Biochemist: The target is a PRC-barrel domain-containing protein from Eubacteriales, possibly one domain of it: MRRMRDIVRLPVIDLNSGERLGWVKDILYNEKDNTVSGIIVEKDSLLTHPLEDMSRDDIVSFGKDSLAVKNPEGKKISGASWSQKVGNKVFNGEGDIKGTIGDIYVDNTVQKVLGYEISDGLFADLMKGREAVFEENILCESQDVVVIEGGSLS

The starting binder is: NELTAEELMNLGFALYKEKGGEEAEKITEKRAKKLKKKYGKKSQQYRVTKFMIEVIKKLEAKKAQ

Predicted complex (target, then binder):
Amino acid sequence: MRRMRDIVRLPVIDLNSGERLGWVKDILYNEKDNTVSGIIVEKDSLLTHPLEDMSRDDIVSFGKDSLAVKNPEGKKISGASWSQKVGNKVFNGEGDIKGTIGDIYVDNTVQKVLGYEISDGLFADLMKGREAVFEENILCESQDVVVIEGGSLS
Amino acid sequence: NELTAEELMNLGFALYKEKGGEEAEKITEKRAKKLKKKYGKKSQQYRVTKFMIEVIKKLEAKKAQ
Repeated sequence: MRRMRDIVRLPVIDLNSGERLGWVKDILYNEKDNTVSGIIVEKDSLLTHPLEDMSRDDIVSFGKDSLAVKNPEGKKISGASWSQKVGNKVFNGEGDIKGTIGDIYVDNTVQKVLGYEISDGLFADLMKGREAVFEENILCESQDVVVIEGGSLS
Repeated sequence: NELTAEELMNLGFALYKEKGGEEAEKITEKRAKKLKKKYGKKSQQYRVTKFMIEVIKKLEAKKAQ
């Protein structure tokens, strides 16, 4: 699996021209079915850095060091975003605060959201590392807050 | 009111624990209506309080299993 932050800031290359279109600014996904909707590209411009939506269907590959895309004109997408989710509070069903969303996990083909990385502050993260919560263990979520099942994070 | 999302969630869980699911849901619905009128439907106060209604319903559904 991969972390979304490792995809953010990667260069976006037009498959046909070989030109760099810009960089990944954000990643959007559908919370209802956990599918990646696409990316937001920050365009390479001298005076401005406009944002362009790009559908997952137009991304040919998610390489280690770059993305390759077709149809560089983009296509409007919708969904929850990585940048909006990171930092949200996480509660369990007992009302205990478990930490915040530190990152979002996707599968190796960047098709499905698998779950969240939970940060419990710098000290706790160093002592025990960060934990993961997978989609089957999420009770419900919104743009502001996530509630997970029970006290187990595995 | 000026409560944070964390404070609103803590209030919601405290209400659920003290009153039980049915009563907490009714009270939280009344709070959500007041917050919608006071701060608007796009406010964090309304969104989080409305979300707490969903949380209460889900917790009650799990108890019935």

Structural biologist: All structures and outcomes here are computed predictions, not measurements.

Biochemist: The first step makes Asn10His, Phe13Leu, Arg47Met and Leu59Ile in the binder. On the target, Asn10 grazes Phe91 and Gly95; Phe13 covers Phe91, Glu94 and Gly95; Arg47 touches Gln143 and salt-bridges Asp144; and Leu59 meets Gly93 and Leu139. What happens to complex formation?

Structural biologist: It is predicted to be strongly disfavoured, with no reliable bound arrangement. Losing both an aromatic ring and a salt bridge may explain that. The starting design remains the incumbent, the best so far, on which each step builds.

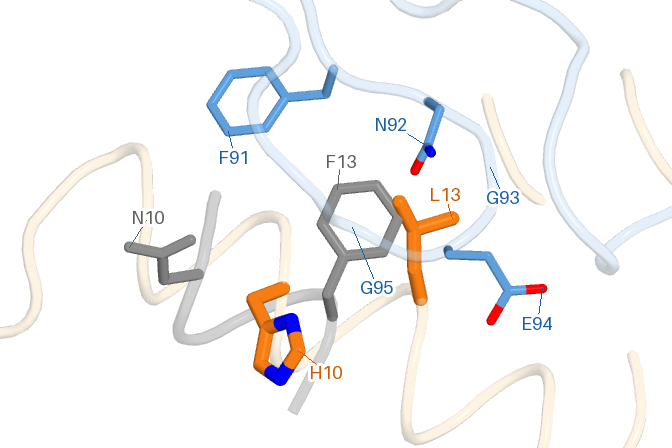
Phe13Leu and Asn10His near target Phe91, Glu94 and Gly95, with old side chains gray, new ones orange and target residues blue. Throughout, dashed lines are the polar contacts of just the one model drawn; a bond that most other predictions lack is treated as absent in the text.

Biochemist: Would Ala5Val, Phe13Met and Arg47Gln compromise the binder's hold? Ala5, in helix 1, just brushes target Val145.

Structural biologist: Yes, probably severely, and the binder cannot be confidently placed. Flexible methionine may be a poor replacement for a flat ring, and glutamine lacks the charge to pair with target Asp144.

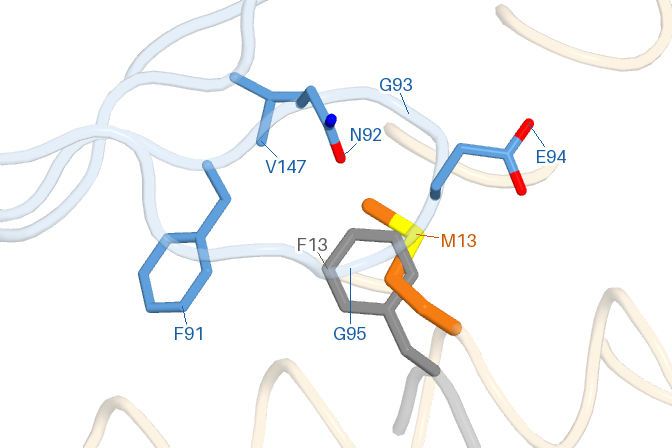
Phe13Met beside target Phe91, Glu94 and Gly95.

Biochemist: Does the Asn1His, Tyr46His, Phe51Leu variant outperform the incumbent? Only Phe51, in helix 3, has steady contacts: target Cys140, Glu141, Ser142, Val145 and Val147.

Structural biologist: No, predicted performance is on par, so the incumbent stays. Leu51 keeps target Cys140, Glu141 and Val145. Elsewhere, binder Lys58 trades packing against target Cys140 for a hydrogen bond to the Leu139 backbone. Leucine apparently preserves enough hydrophobic contact.

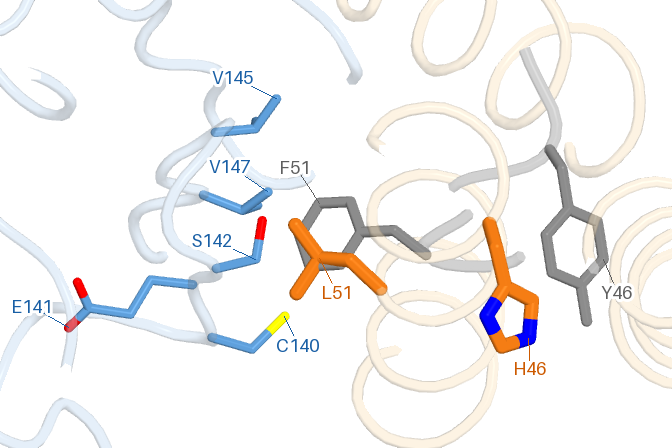
Phe51Leu and Tyr46His, with target Cys140, Val145 and Val147.

Biochemist: True or false: Asn10Tyr, Phe13Tyr and Lys62Tyr strengthen binding. Lys62 rests against target Leu139 and pairs with Glu149.

Structural biologist: False; predicted binding weakens. Tyr13 keeps phenylalanine's partners and hydrogen-bonds to the backbone of target Asn92, but Tyr10 only skims the target and Tyr62 has no lasting contact. The lost salt bridge may outweigh the new bond.

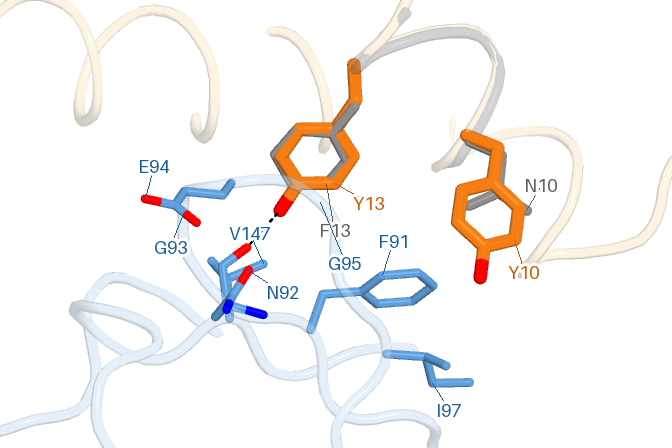
Phe13Tyr and Asn10Tyr near target Phe91, Asn92 and Ile97.

Biochemist: Can I order Glu6Leu, Phe13Ile and Phe51Gly without losing binding? Glu6 salt-bridges target Lys89 and touches Ile97.

Structural biologist: No, predicted binding drops sharply, and no convincing complex emerges. Glycine leaves the target's valines uncovered and may loosen helix 3, though the other substitutions could contribute.

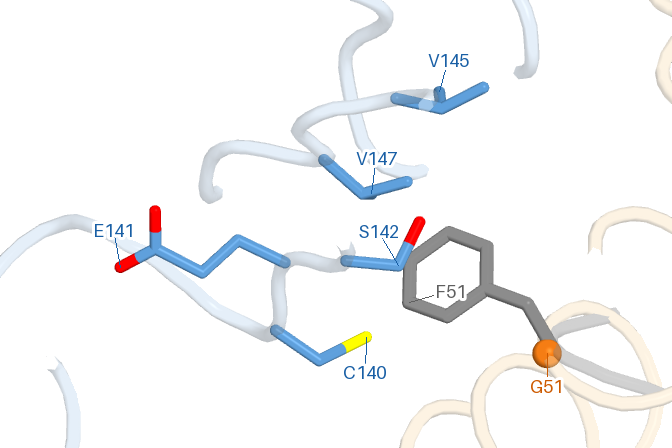
Phe51Gly overlaid on the incumbent's pose, by target Cys140, Val145 and Val147.

Biochemist: What do you predict for Lys17His with Phe51Tyr? Lys17 hydrogen-bonds to the backbone of target Glu94.

Structural biologist: Complex formation is predicted to be heavily disfavoured, with the binder's position uncertain. Histidine may not reach that backbone, and tyrosine's hydroxyl may sit badly against a largely hydrophobic patch.

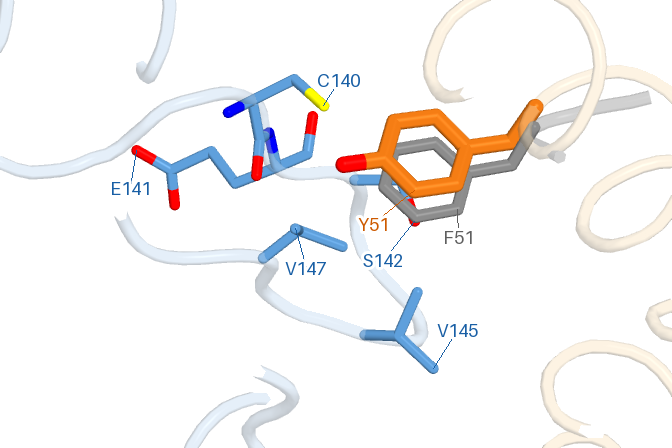
Phe51Tyr beside target Cys140, Ser142 and Val145.

Biochemist: Would Met9Ile and Phe13Trp compromise the hold? Met9 lies against target Phe91 and Val145.

Structural biologist: Yes, the modelled hold loosens. Ile9 keeps both partners, while Trp13 gains target Gly93 and Val147 but leaves Phe91. Binder Glu6, Glu54 and Leu59 also lose packing, suggesting that the bigger ring shifts the fit.

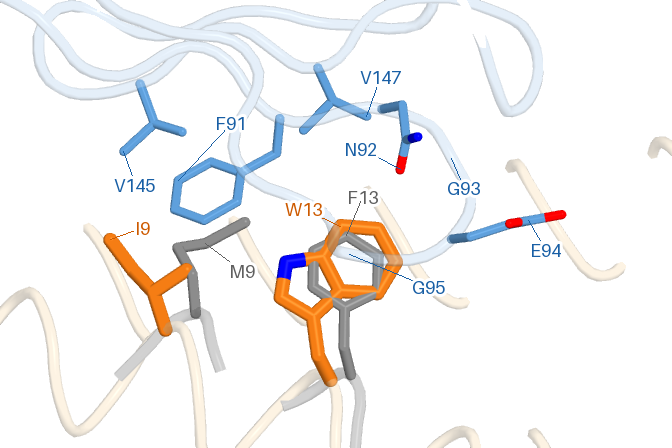
Phe13Trp and Met9Ile near target Phe91, Val145 and Val147.

Biochemist: Is it correct that Phe13His, Arg47Asn, Phe51His and Leu59Tyr beat the incumbent? They alter both phenylalanine contacts and those with target Asp144 and Leu139.

Structural biologist: No, the variant is predicted to underperform badly, without a dependable docking. Histidines are smaller and more polar than phenylalanines and probably pack less well, while asparagine cannot form a salt bridge.

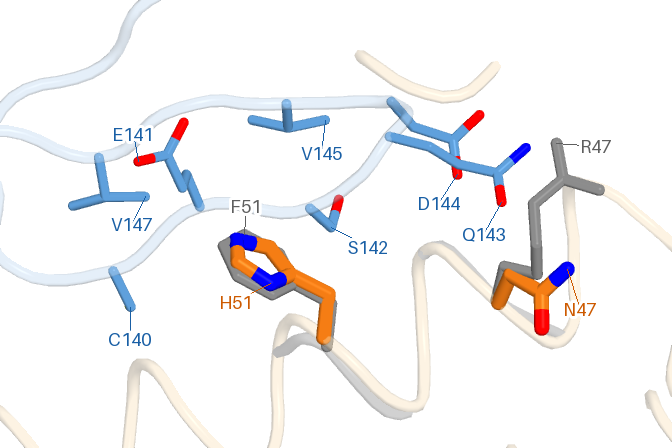
Phe51His and Arg47Asn overlaid on the incumbent's pose, near target Asp144 and Val145.

Biochemist: True or false: Asn10Tyr and Arg47Val, at the contacts with target Gly95 and Asp144 respectively, strengthen binding.

Structural biologist: False; computed binding is weaker, and the complex is poorly defined. Both phenylalanines remain, and Tyr10 allows a defined complex in the fourth step, so suspicion falls on losing arginine's reach and charge.

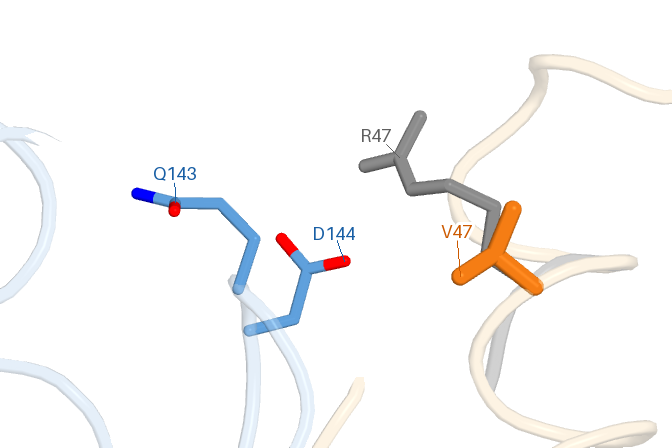
Arg47Val beside target Gln143 and Asp144.

Biochemist: Can I safely order Phe13Asp, Arg47Ser and Glu54Met? Glu54 leans on target Cys140.

Structural biologist: No, binding is expected to fall steeply, with no trustworthy placement. Asp13 would put a negative charge near target Phe91 and Glu94, plausibly compounding the loss of binder Arg47.

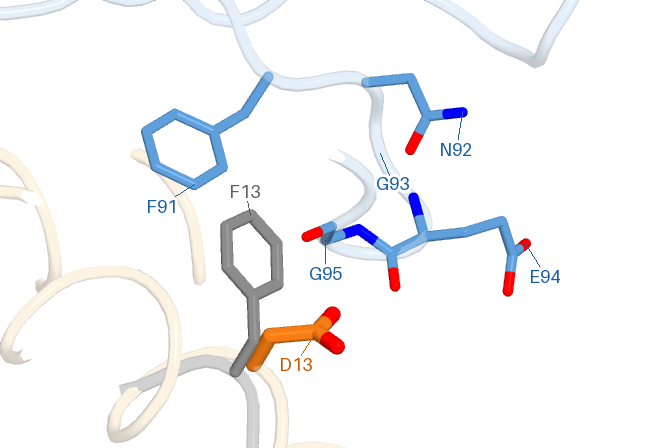
Phe13Asp overlaid on the incumbent's pose, near target Phe91 and Glu94.

Biochemist: Predict the effect of Met9Ile, Lys17Thr, Phe51Arg and Leu59Asp. The original residues touch target Phe91, Glu94, Val145 and Leu139, among others.

Structural biologist: Complex formation is predicted to be much less favourable, and no clear binding mode appears. Charges at binder positions 51 and 59 would probably be costly to bury.

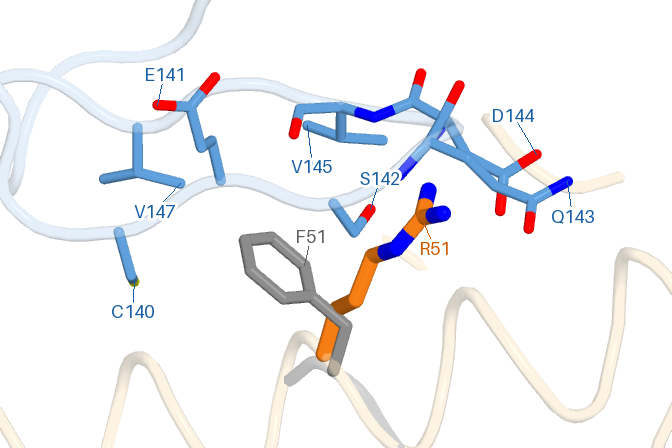
Phe51Arg overlaid on the incumbent's pose, near target Cys140, Asp144 and Val145.

Biochemist: Would Phe13Tyr, Phe51Gln and Lys58Val compromise the hold? Lys58 lies along target Leu139 and Cys140.

Structural biologist: Yes, greatly in the prediction, which leaves the pose unresolved. Tyr13 can dock in an earlier variant, so polar Gln51 or short, helix-disfavouring Val58 seems the likelier cause.

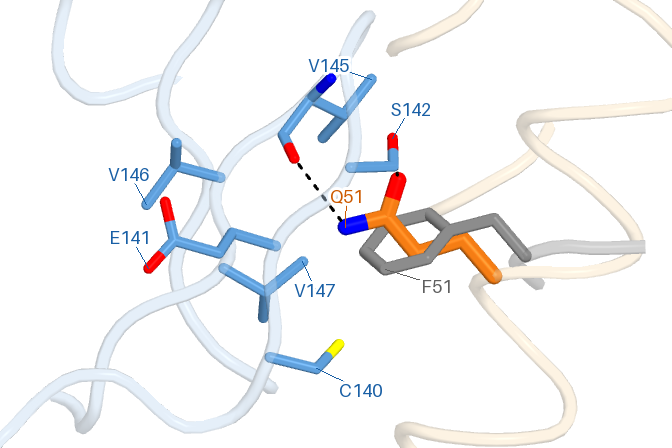
Phe51Gln beside target Cys140, Val145 and Val147.

Biochemist: Does Glu7Asp with Thr28Leu outperform the incumbent? These sit in helices 1 and 2, neither steadily touching the target.

Structural biologist: Yes, it is predicted to bind better and becomes the incumbent. Neither new residue engages the target, and binder Glu54 loses its contact with target Cys140, so the contacts don't explain the gain.

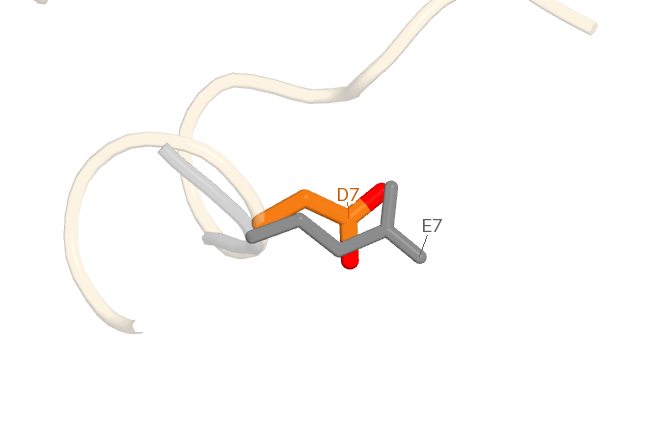
Glu7Asp, with no target residue close enough to draw.

Biochemist: True or false: Phe51Leu, Lys58Arg, Leu59Lys and Lys62Arg strengthen binding. This face of helix 3 meets target residues including Leu139, Cys140 and Glu149.

Structural biologist: False; modelled binding weakens. Arg58 hydrogen-bonds to the target's Leu139 backbone, Lys59 bonds to its Gly93 backbone and pairs with Glu94, and Arg62 keeps Glu149. Leu51, however, loses target Ser142 and Val147. The new polar bonds may not repay the reduced hydrophobic packing.

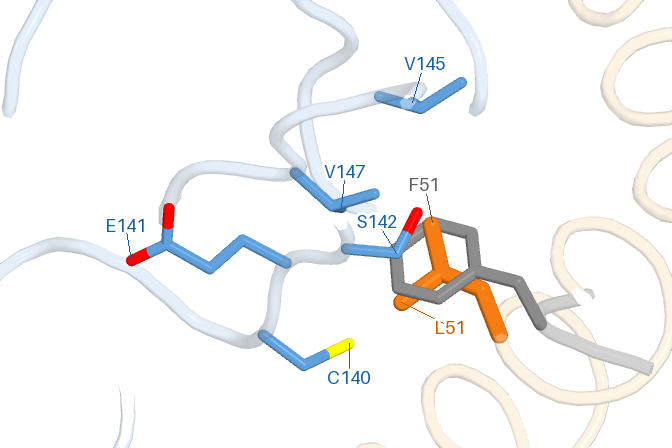
Phe51Leu beside target Cys140, Ser142 and Val147.

Biochemist: Can I order Glu6Asp, Phe13Val, Lys17Gln and Arg47Lys without worry? Their current target partners include Lys89, Phe91, Glu94 and Asp144, respectively.

Structural biologist: No, expect a large drop in binding, with no credible pose. Binder positions 6 and 47 keep their charges, but shorter reach, the missing ring at 13, or both could undo the fit.

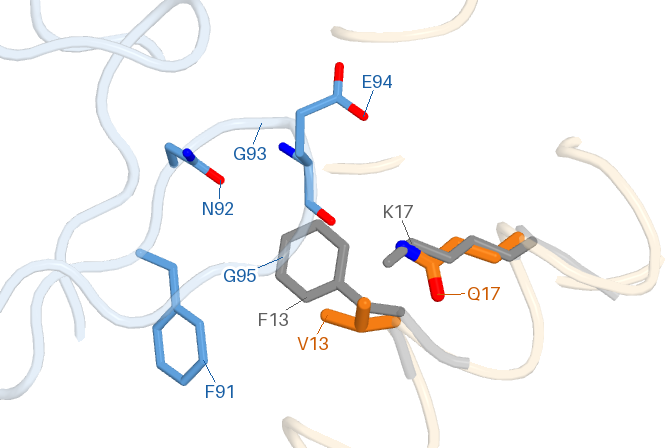
Phe13Val and Lys17Gln overlaid on the incumbent's pose, near target Phe91 and Glu94.

Biochemist: What is the forecast for Asn10Lys, Glu25Asp, Leu28Thr and Ile53Val? Only Asn10 reaches the target, lightly touching Phe91, Gly95 and Ile97.

Structural biologist: Complex formation is predicted to be favoured, making this the incumbent, with Thr28 restored. Lys10 settles against target Ile97, while the others make no steady contact. Lysine's long hydrocarbon stem may help, but its contribution isn't isolated.

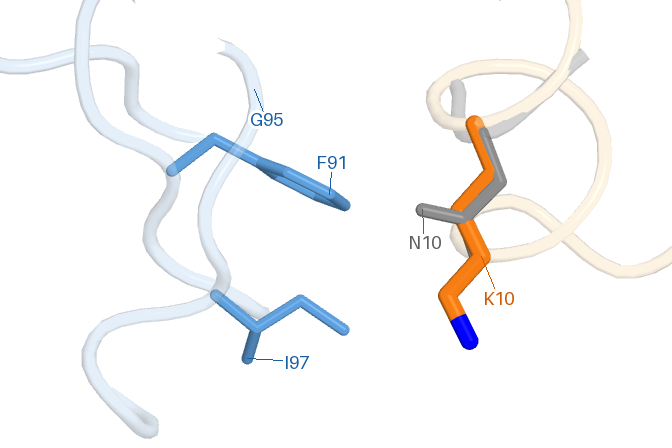
Asn10Lys near target Phe91, Gly95 and Ile97.

Biochemist: Would Glu2Pro, Leu15Ala and Met52Phe compromise the hold? They lie in the opening loop, helix 1 and helix 3, without persistent target contacts.

Structural biologist: Unlikely; the hold is predicted to tighten, and all three carry forward. They still have no steady target partners, and binder Val55 loses target Val147. An effect on the binder's own fold is possible, but the contacts offer no explanation.

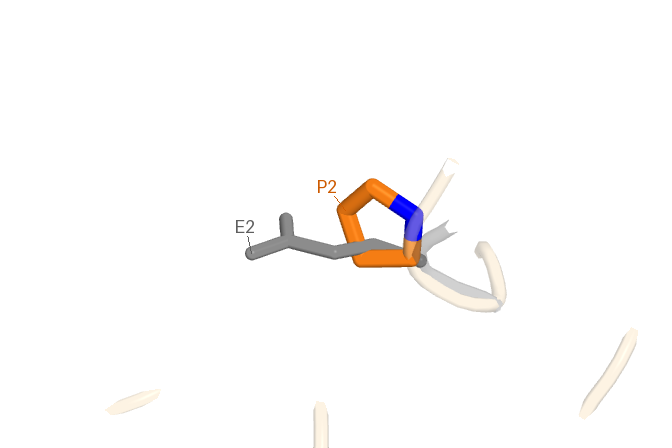
Glu2Pro, with no target residue near enough to show.

Biochemist: Do Gln44Ser, Arg47Glu, Phe51Tyr and Leu59Phe outperform this incumbent? Gln44 touches and hydrogen-bonds to target Asp144.

Structural biologist: No, predicted performance is far poorer, with no settled binding geometry. Glu47 would probably repel target Asp144, and Ser44 may fall short of it, though the aromatic substitutions could also hurt.

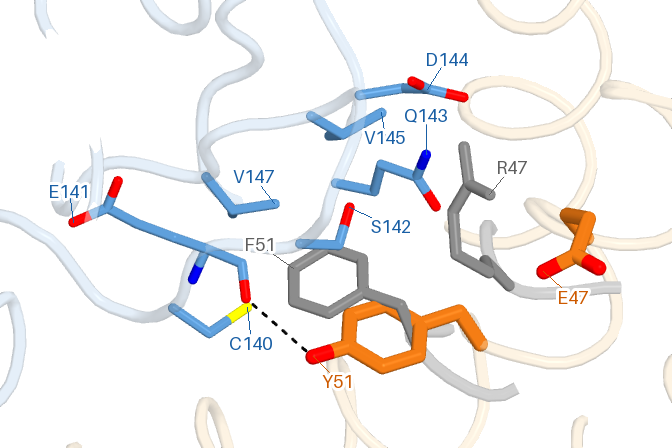
Phe51Tyr and Arg47Glu near target Gln143, Asp144 and Val145.

Biochemist: True or false: Glu6Val, Met9Leu, Phe51Gln and Leu59Phe strengthen binding. The existing contacts include target Lys89, Phe91, Val145 and Leu139.

Structural biologist: False; predicted binding is much weaker, and the binder finds no reliable seat. Removing a salt bridge while making position 51 polar is a plausible cause.

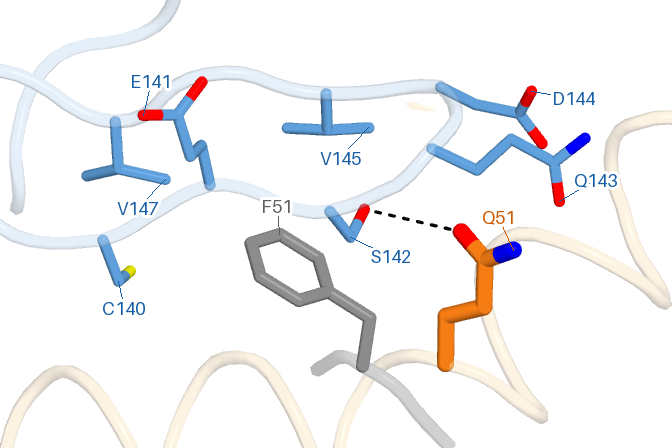
Phe51Gln near target Cys140, Val145 and Val147.

Biochemist: Which design is best overall?

Structural biologist: The incumbent from the seventeenth step: NPLTAEDLMKLGFAAYKEKGGEEADKITEKRAKKLKKKYGKKSQQYRVTKFFVEVIKKLEAKKAQ

It carries Glu2Pro, Glu7Asp, Asn10Lys, Leu15Ala, Glu25Asp, Met52Phe and Ile53Val. Its predicted binding is far better than the starting design's, with a confidently modelled interface.

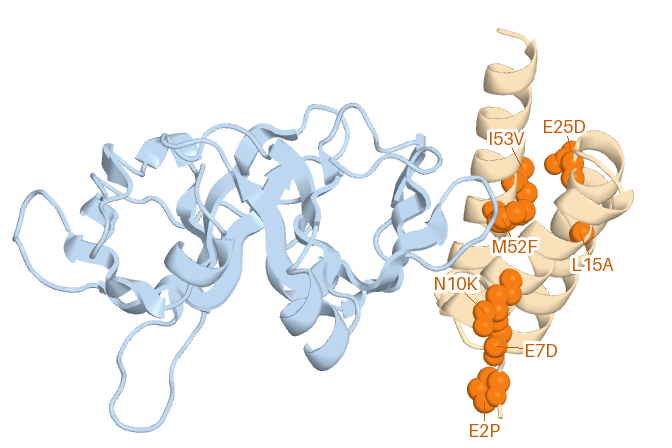
The final complex, with the target pale blue, the binder pale orange and side chains differing from the start as orange spheres.

Biochemist: So what does this target want from a binder?

Structural biologist: The predictions favour two hydrophobic anchors: binder Phe13 against target Phe91 and the Gly93 to Gly95 loop, and binder Phe51 against target Cys140, Val145 and Val147. Leucine is tolerated at 51 in one combination. Binder Met9, Val48, Val55, Leu59 and Lys58 extend the packing.

Around these, they favour long polar side chains: binder Glu6 for target Lys89, Lys17 for the target's Glu94 backbone, Gln44 and Arg47 for its Asp144, and Lys62 for its Glu149.

Substitutions always come in groups here, so individual blame is an inference. Still, every variant replacing Phe13, Arg47 or Leu59 fares worse, as does every one with glycine, tyrosine or another polar or charged residue at 51. The predictions favour avoiding those changes, keeping the central contacts intact, and varying positions at the rim or away from the interface.